# A minibinder against a cyclic nucleotide-binding protein

The target was a cyclic nucleotide-binding domain-containing protein from Chloroflexota.

Target sequence: MVSPELLRRYPFFSGLDEERLVFLAKAAQEDSVAAGEYFFRDGDTLNNLYILMDGEVAITATLPTKGREIVLSSINPGEVFAWSALVPPYQATSAAKAVSPCRVVALDCAPLRTRFAEDHTFGYVIMAQLAQVMRDRIRAMRMETIACLAD

Starting sequence of the 93-residue binder: SELSPAELELLYDVIQFLIYAYKNYGDDDETREYFKEILGIFKDDDDIVSLFDDGEESFDDLLDEVFDEVIDDDDPNDDDDYEKIIEKLSKII

Modelled complex:
């Protein structure tokens, strides 16, 4: 459990009334992850969505040849990752690695999925915020690709 | 393709949610407004928008036709248009 005021600091939770925000705060927990540890790997079943409070996380993929791992995107403080925990089939399509020591808010998505079935507006408000995050991630990945080609 | 595999995977999450919501949340004016809002987030991305172009309708035309803010309560064709959106989304994935 975290304070609802902690969650209010992050734009991802905008548009939620007090009751829904308190529900999220009850499903949330602060956690610490050491540098070099993985939050999840490709193919894992996901139970948590995360907000990065401090540190840096790399979203990575493993290339089919030789198992080389490449960085697809960087996650900075204030940003959300692992949203596939809310979307069928609830499986990771990438890995997430702590590049530095990290502090996160870990949001347990199991009670959220159950609550969305009871409160569809809540589900849509959260998914609209996730779509914004996804669009921004696509843009960031394109900018990283352009930078690589310019080298 | 104009989108990389990694970019497509992110888009697929949005599409999977919309299909899931269609099947489980029901069809009403509020639901349709949220579909328009979520799909509209990508309207300025030509690569994503081109995935919806099947030669019959543009993405903007589809959103305006199916998800118009002013809905005539007597129009029986609104349900058919919504199902067209779901069929198009299903074909992308």
């Amino acid at each position: 459990m975290v304070s609802p005021e902690l969650l209010r600091r992050y734009p991802f939770f905008s548009g939620l009334d007090e009751e829904r925000l308190v529900f999220l705060a009850k499903a949330a927990q602060e956690d610490s992850v050491a540098a070099g540890e993985y939050f999840f790997r490709d193919g894992d079943t996901l139970n948590n969505l995360y907000i990065l409070m401090d540190g840096e996380v790399a979203i990575t993929a493993t290339l089919p040849t030789k198992g080389r791992e490449i960085v697809l995107s960087s996650i900075n403080p204030g940003e959300v990752f692992a949203w596939s925990a809310l979307v069928p089939p609830y499986q990771a399509t990438s890995a997430a690695k702590a590049v530095s020591p990290c502090r996160v808010v870990a949001l347990d998505c199991a009670p959220l999925r159950t609550r969305f079935a009871e409160d569809h507006t809540f589900g849509y408000v959260i998914m609209a915020q996730l779509a914004q995050v996804m669009r921004d991630r696509i843009r960031a990945m394109r900018m990283e690709t352009i930078a690589c080609l310019a080298d | 393709s104009e989108l990389s595999p990694a970019e497509l995977e992110l888009l697929y999450d949005v599409i999977q949610f919309l299909i899931y919501a269609y099947k489980n949340y029901g069809d009403d004016d509020e639901t349709r407004e949220y579909f328009k809002e979520i799909l509209g987030i990508f309207k300025d991305d030509d690569d994503i928008v081109s995935l919806f172009d099947d030669g019959e309708e543009s993405f903007d035309d589809l959103l305006d036709e199916v998800f118009d803010e002013v809905i005539d309560d007597d129009d029986p064709n609104d349900d058919d248009d919504y199902e067209k959106i779901i069929e198009k989304l299903s074909k992308i994935i």

The site was largely helical. It presented a nonpolar surface that included target Trp83, Tyr124, Met127, Ala131, Met134 and Ile138, with His120 at one end and a group of arginines at the other. The binder laid its first two helices along this surface and paired acidic side chains with target Arg142.

All structures and binding changes described here were predicted by computer, not measured in the lab. Each variant added one mutation to the parent sequence, meaning the best design up to that point.

## 1. A21Q

Binder Ala21, in the first helix, rested against target Tyr124 and was changed to glutamine. Predicted binding was greatly reduced. The complex could not be modelled reliably, so no new contacts could be assigned. A longer, polar side chain probably fitted poorly in a space suited to a methyl group.

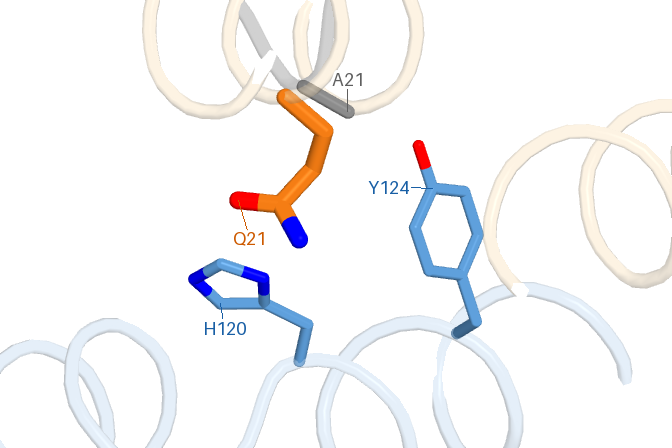
A21Q with target His120 and Tyr124, showing the old side chain in gray, the new one in orange and target residues in blue. These views use one predicted model apiece and draw its polar contacts as dashes; the text follows the consensus of the predictions, so the two can differ.

## 2. Y25N

Asparagine replaced binder Tyr25, a first-helix residue that touched target Phe116, His120 and Tyr124 and made a backbone hydrogen bond to His120. The result was a large reduction in predicted binding, with no dependable placement of the binder. A short amide presumably could not cover these target rings as tyrosine had.

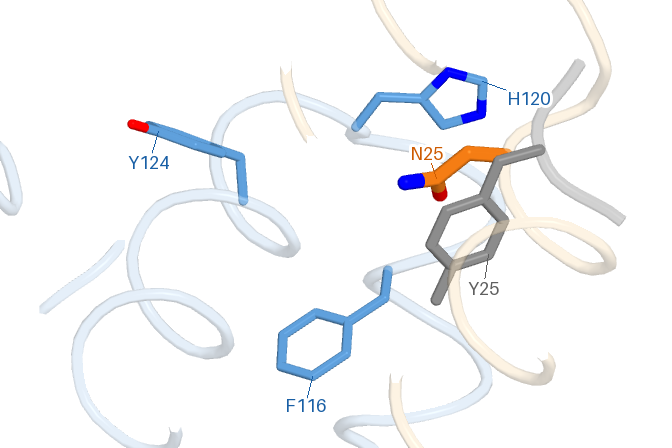
Y25N with target Phe116, His120 and Tyr124.

## 3. V14Q

Midway along the binder's first helix, Val14 lay against target Ala131 and Met134. Its mutation to glutamine sharply reduced predicted binding and left the arrangement of the complex uncertain. Burying an amide without hydrogen-bond partners is costly, which may explain why this nonpolar patch favored valine.

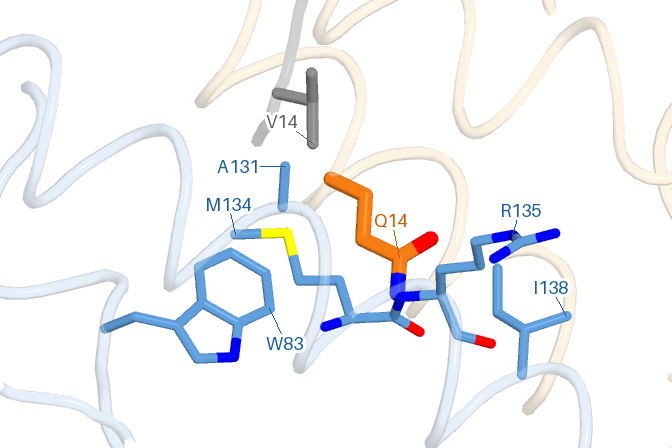
V14Q with target Trp83, Ala131, Met134, Arg135 and Ile138.

## 4. Y25K

Binder Tyr25, in contact with target Phe116, His120 and Tyr124, was next changed to lysine. Predicted binding was greatly reduced, and no trustworthy complex emerged. Lysine has more reach than asparagine, but neither has a ring, suggesting that this position depended on a broad aromatic face.

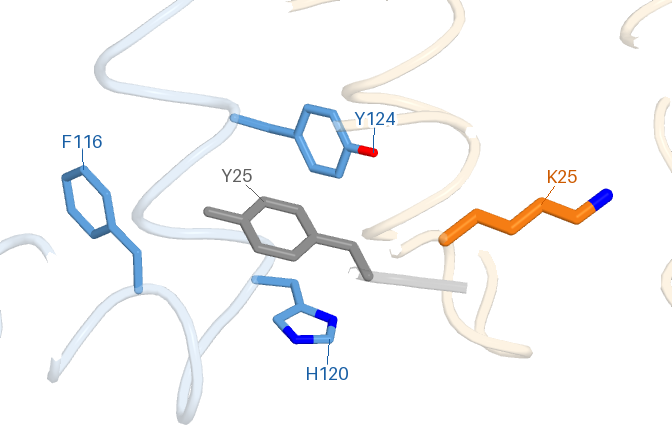
Y25K, superimposed on the parent's pose, with target Phe116, His120 and Tyr124.

## 5. E37M

Methionine was substituted for binder Glu37, which only grazed target Ala128 from the second helix. Predicted binding was essentially unchanged, and the mutation was not kept. Met37 made the same marginal contact, while binder Ala6 lost its contact with target Leu72. The nonpolar side chain apparently buried too little surface to help.

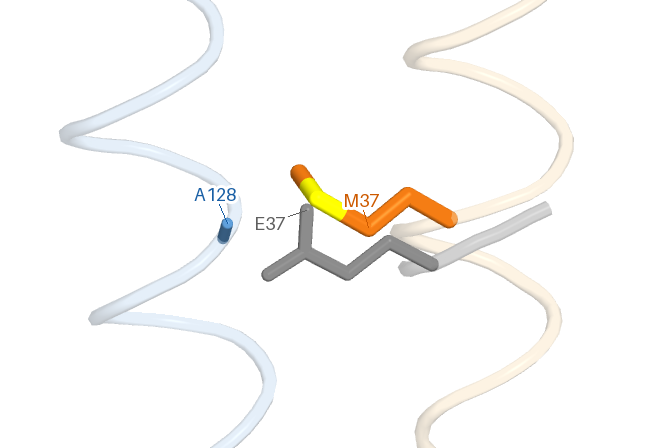
E37M with target Ala128.

## 6. Y34F

In the second helix, binder Tyr34 met target Thr121, Tyr124 and Val125. Removing its hydroxyl by mutation to phenylalanine reduced predicted binding.

Phe34 stayed on target Tyr124 but exchanged Thr121 and Val125 for Met127. Nearby contacts also shifted: binder Ala21 left target Tyr124, binder Thr31 switched from packing against that residue to hydrogen bonding with it, and binder Tyr25 lost its backbone hydrogen bond to target His120. The hydroxyl may have helped position this end of the binder.

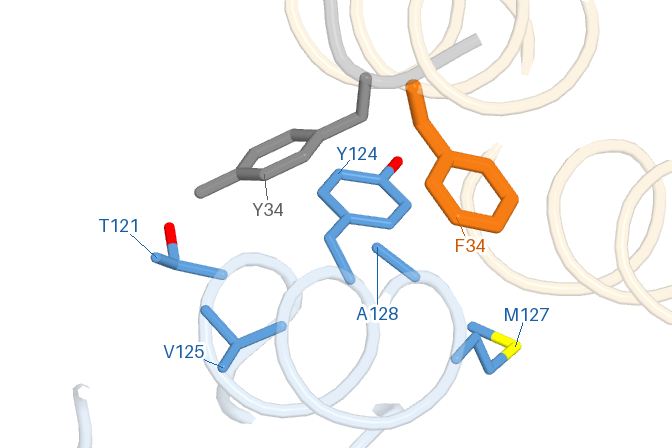
Y34F with target Thr121, Tyr124, Val125, Met127 and Ala128.

## 7. L3R

Binder Leu3, in the loop before the first helix, made only glancing contact with target Arg142 and was replaced by arginine. Predicted binding was improved, and this variant became the parent sequence.

Arg3 had no consistent partner on the target. Elsewhere, binder Glu9 gained a hydrogen bond to target Ser94, and binder Phe17 gained contacts with target Leu130 and Ala131. Binder Glu7 and Ala21 lost their packing against target Ile138 and Tyr124, respectively, and binder Asp13 lost its hydrogen bond to target Ser84. The benefit therefore seemed indirect. Arginine may have suited the surface of this acidic binder better than leucine and altered how the first helix settled.

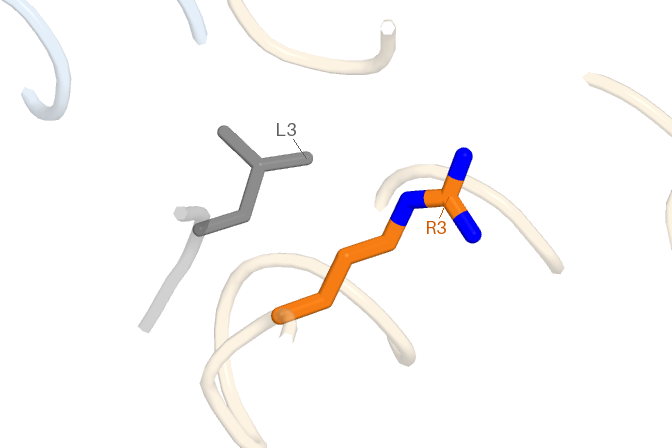
L3R, with the old binder superimposed on the new pose and no target residue near enough to draw.

## 8. I48V

From the third helix, binder Ile48 contacted target Arg135 and Ile138. Shortening it to valine improved predicted binding, and the mutation joined L3R in the parent sequence.

Val48 still touched target Ile138 but no longer packed against Arg135. Valine retains the branched, nonpolar character of isoleucine with one carbon fewer, so it may have let the surrounding surfaces fit more comfortably. The contacts alone did not account for the gain.

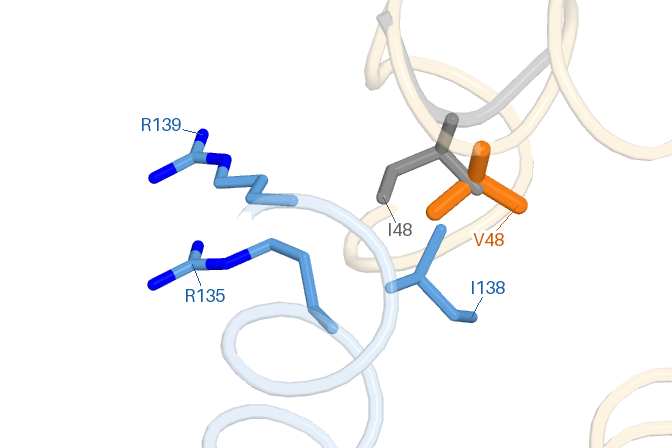
I48V with target Arg135, Ile138 and Arg139.

## 9. D28H

Histidine replaced binder Asp28, which sat in the loop between the first two helices without a persistent target contact. Predicted binding was greatly reduced.

His28 now touched target His120, and binder Tyr25 gained contacts with target Gly123 and Met127. At the other end of the site, however, binder Asp45 lost the salt bridge it made to target Arg139 in the parent. Aspartate often stabilizes turns, and its removal may have changed how the loop held the helices.

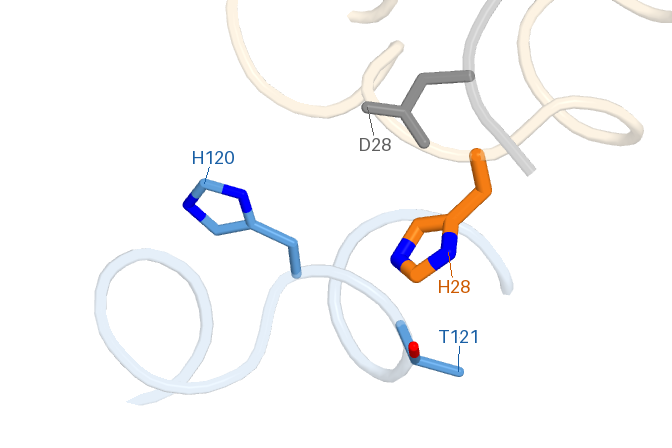
D28H with target His120 and Thr121, the old binder superimposed on the new pose.

## 10. Y82F

Binder Tyr82, in the fifth helix, had no regular contact with the target and was mutated to phenylalanine. A large reduction in predicted binding followed. Phe82 did not engage the target either, so the contacts offered no explanation. The hydroxyl possibly supported the binder's own fold.

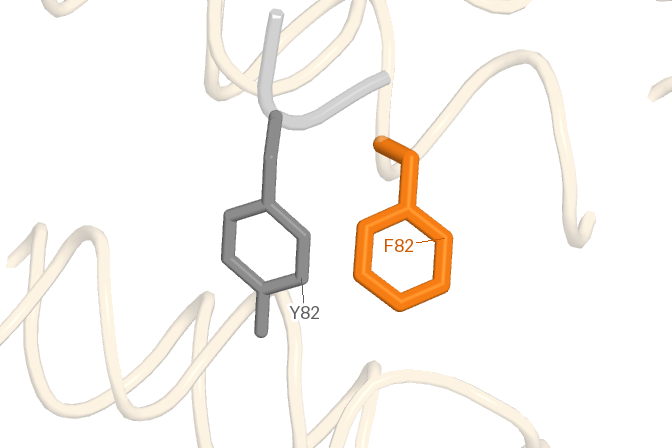
Y82F, with the old binder superimposed on the new pose and no target residue close enough to show.

## 11. F17V

Valine was introduced at binder Phe17, whose ring extended from the first helix onto target Met127, Leu130, Ala131 and Met134. This greatly reduced predicted binding, and the binder could not be placed with confidence. Valine probably left much of the nonpolar patch unfilled, and it is also less favorable in a helix.

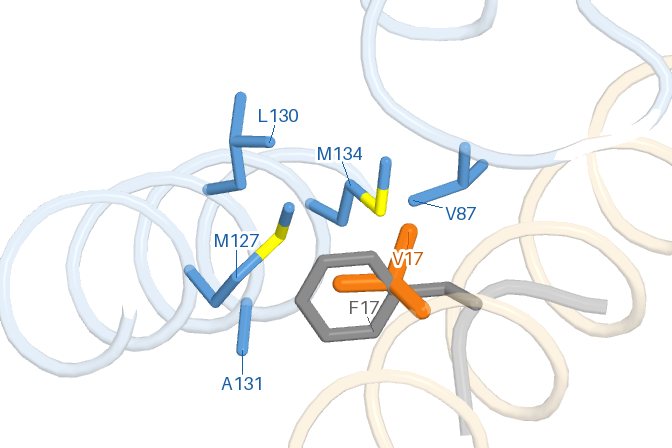
F17V with target Val87, Met127, Leu130, Ala131 and Met134.

## 12. D45Y

Binder Asp45, in the loop after the second helix, lay against target Arg135 and formed a salt bridge with Arg139. When it was changed to tyrosine, predicted binding was reduced.

Tyr45 packed against both arginines and hydrogen bonded to Arg135, while binder Val48 gained a contact with target Arg139. These additions apparently did not make up for the loss of a negative charge beside a strongly basic surface.

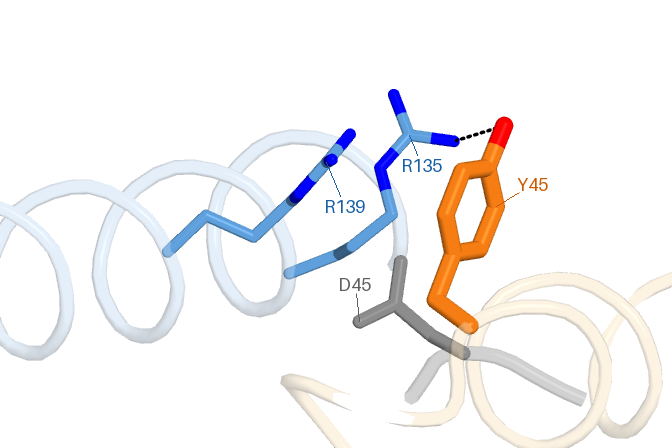
D45Y with target Arg135 and Arg139.

## 13. E7Q

Early in the first helix, binder Glu7 touched target Met141 in the parent and was exchanged for glutamine. Predicted binding was sharply reduced.

Gln7 preserved that contact, although binder Pro5 lost its contact with target Ile70. Because the two side chains are so similar in shape, charge was the likely cause. Glu7 made no salt bridge in this parent, but it may have been attracted to the target's arginines over a longer range or stabilized the start of its own helix.

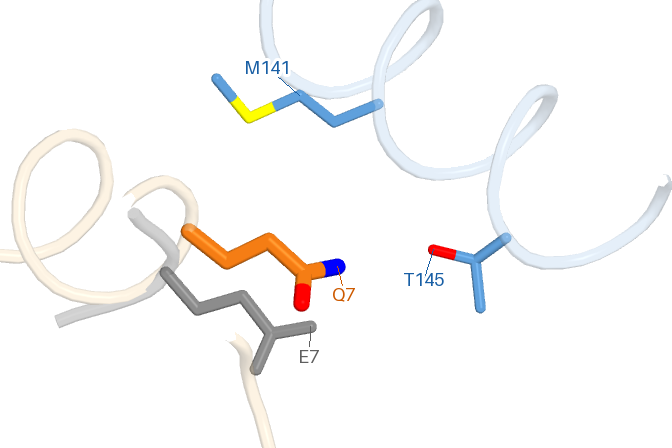
E7Q with target Met141 and Thr145.

## 14. D28E

Binder Asp28, the loop residue with no lasting target contact, was lengthened to glutamate. Predicted binding was greatly reduced, and no reliable bound structure was obtained. Keeping the charge was thus not enough. Together with D28H, this suggested that the loop needed the particular geometry of aspartate.

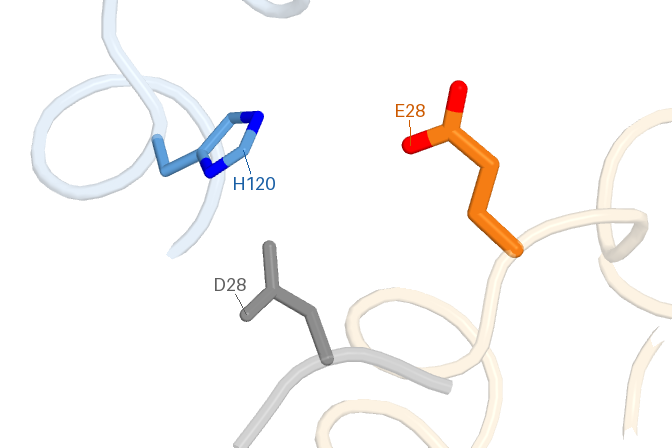
D28E, superimposed on the parent's pose, with target His120.

## 15. A21E

Glutamate replaced binder Ala21, which in this parent only brushed target Met127. The mutation caused a large reduction in predicted binding and left the binder's position unresolved. As with glutamine, a long polar side chain may have crowded either the interface or the binder's own helices.

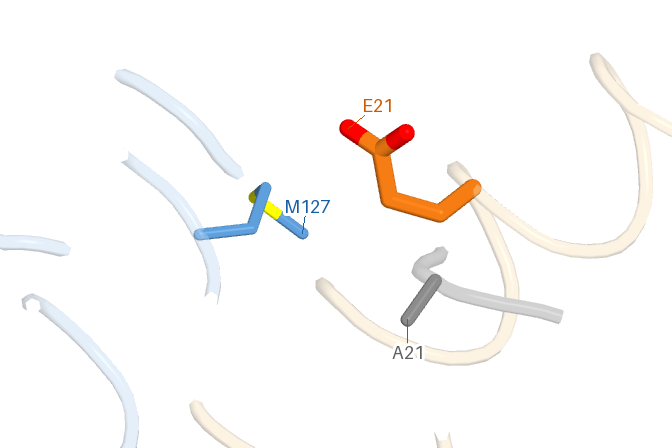
A21E, superimposed on the parent's pose, with target Met127.

## The final design and the target's preferences

The best design carried L3R and I48V, and its predicted binding was greatly improved over the starting sequence. Its interface was modelled with confidence.

Final sequence: SERSPAELELLYDVIQFLIYAYKNYGDDDETREYFKEILGIFKDDDDVVSLFDDGEESFDDLLDEVFDEVIDDDDPNDDDDYEKIIEKLSKII

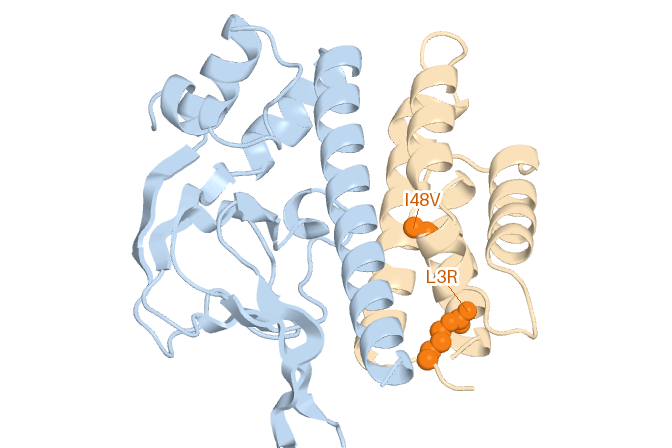
The whole final complex, with the target in pale blue, the binder in pale orange and the side chains that differ from the start as orange spheres.

The predictions favored a nonpolar center on the binder's first helix, with Val14 against target Met134 and the large ring of Phe17 across target Met127, Leu130, Ala131 and Met134. Binder Leu10, Ile38, Ile41 and Phe42 extended this surface, while Glu9 hydrogen bonded to target Thr93 and Ser94, and binder Asp13 to target Trp83. These supporting positions were not varied.

Near target His120 and Tyr124, tyrosine was preferred at binder positions 25 and 34, and Tyr34 hydrogen bonded to target Thr121 in the final model. Toward the arginine-rich end, the predictions favored acidic residues at binder positions 7 and 45, with Asp45 and the untested Asp47 pairing with target Arg139 and Arg142, respectively. Valine was preferred to isoleucine at binder position 48, and arginine to leucine at position 3.

The predictions argued against putting a polar side chain at binder position 14 or a long polar one at 21, removing the rings at 17 and 25, or neutralizing Glu7 or Asp45. They also favored keeping binder Asp28 and Tyr82, even though neither made a sustained contact with the target.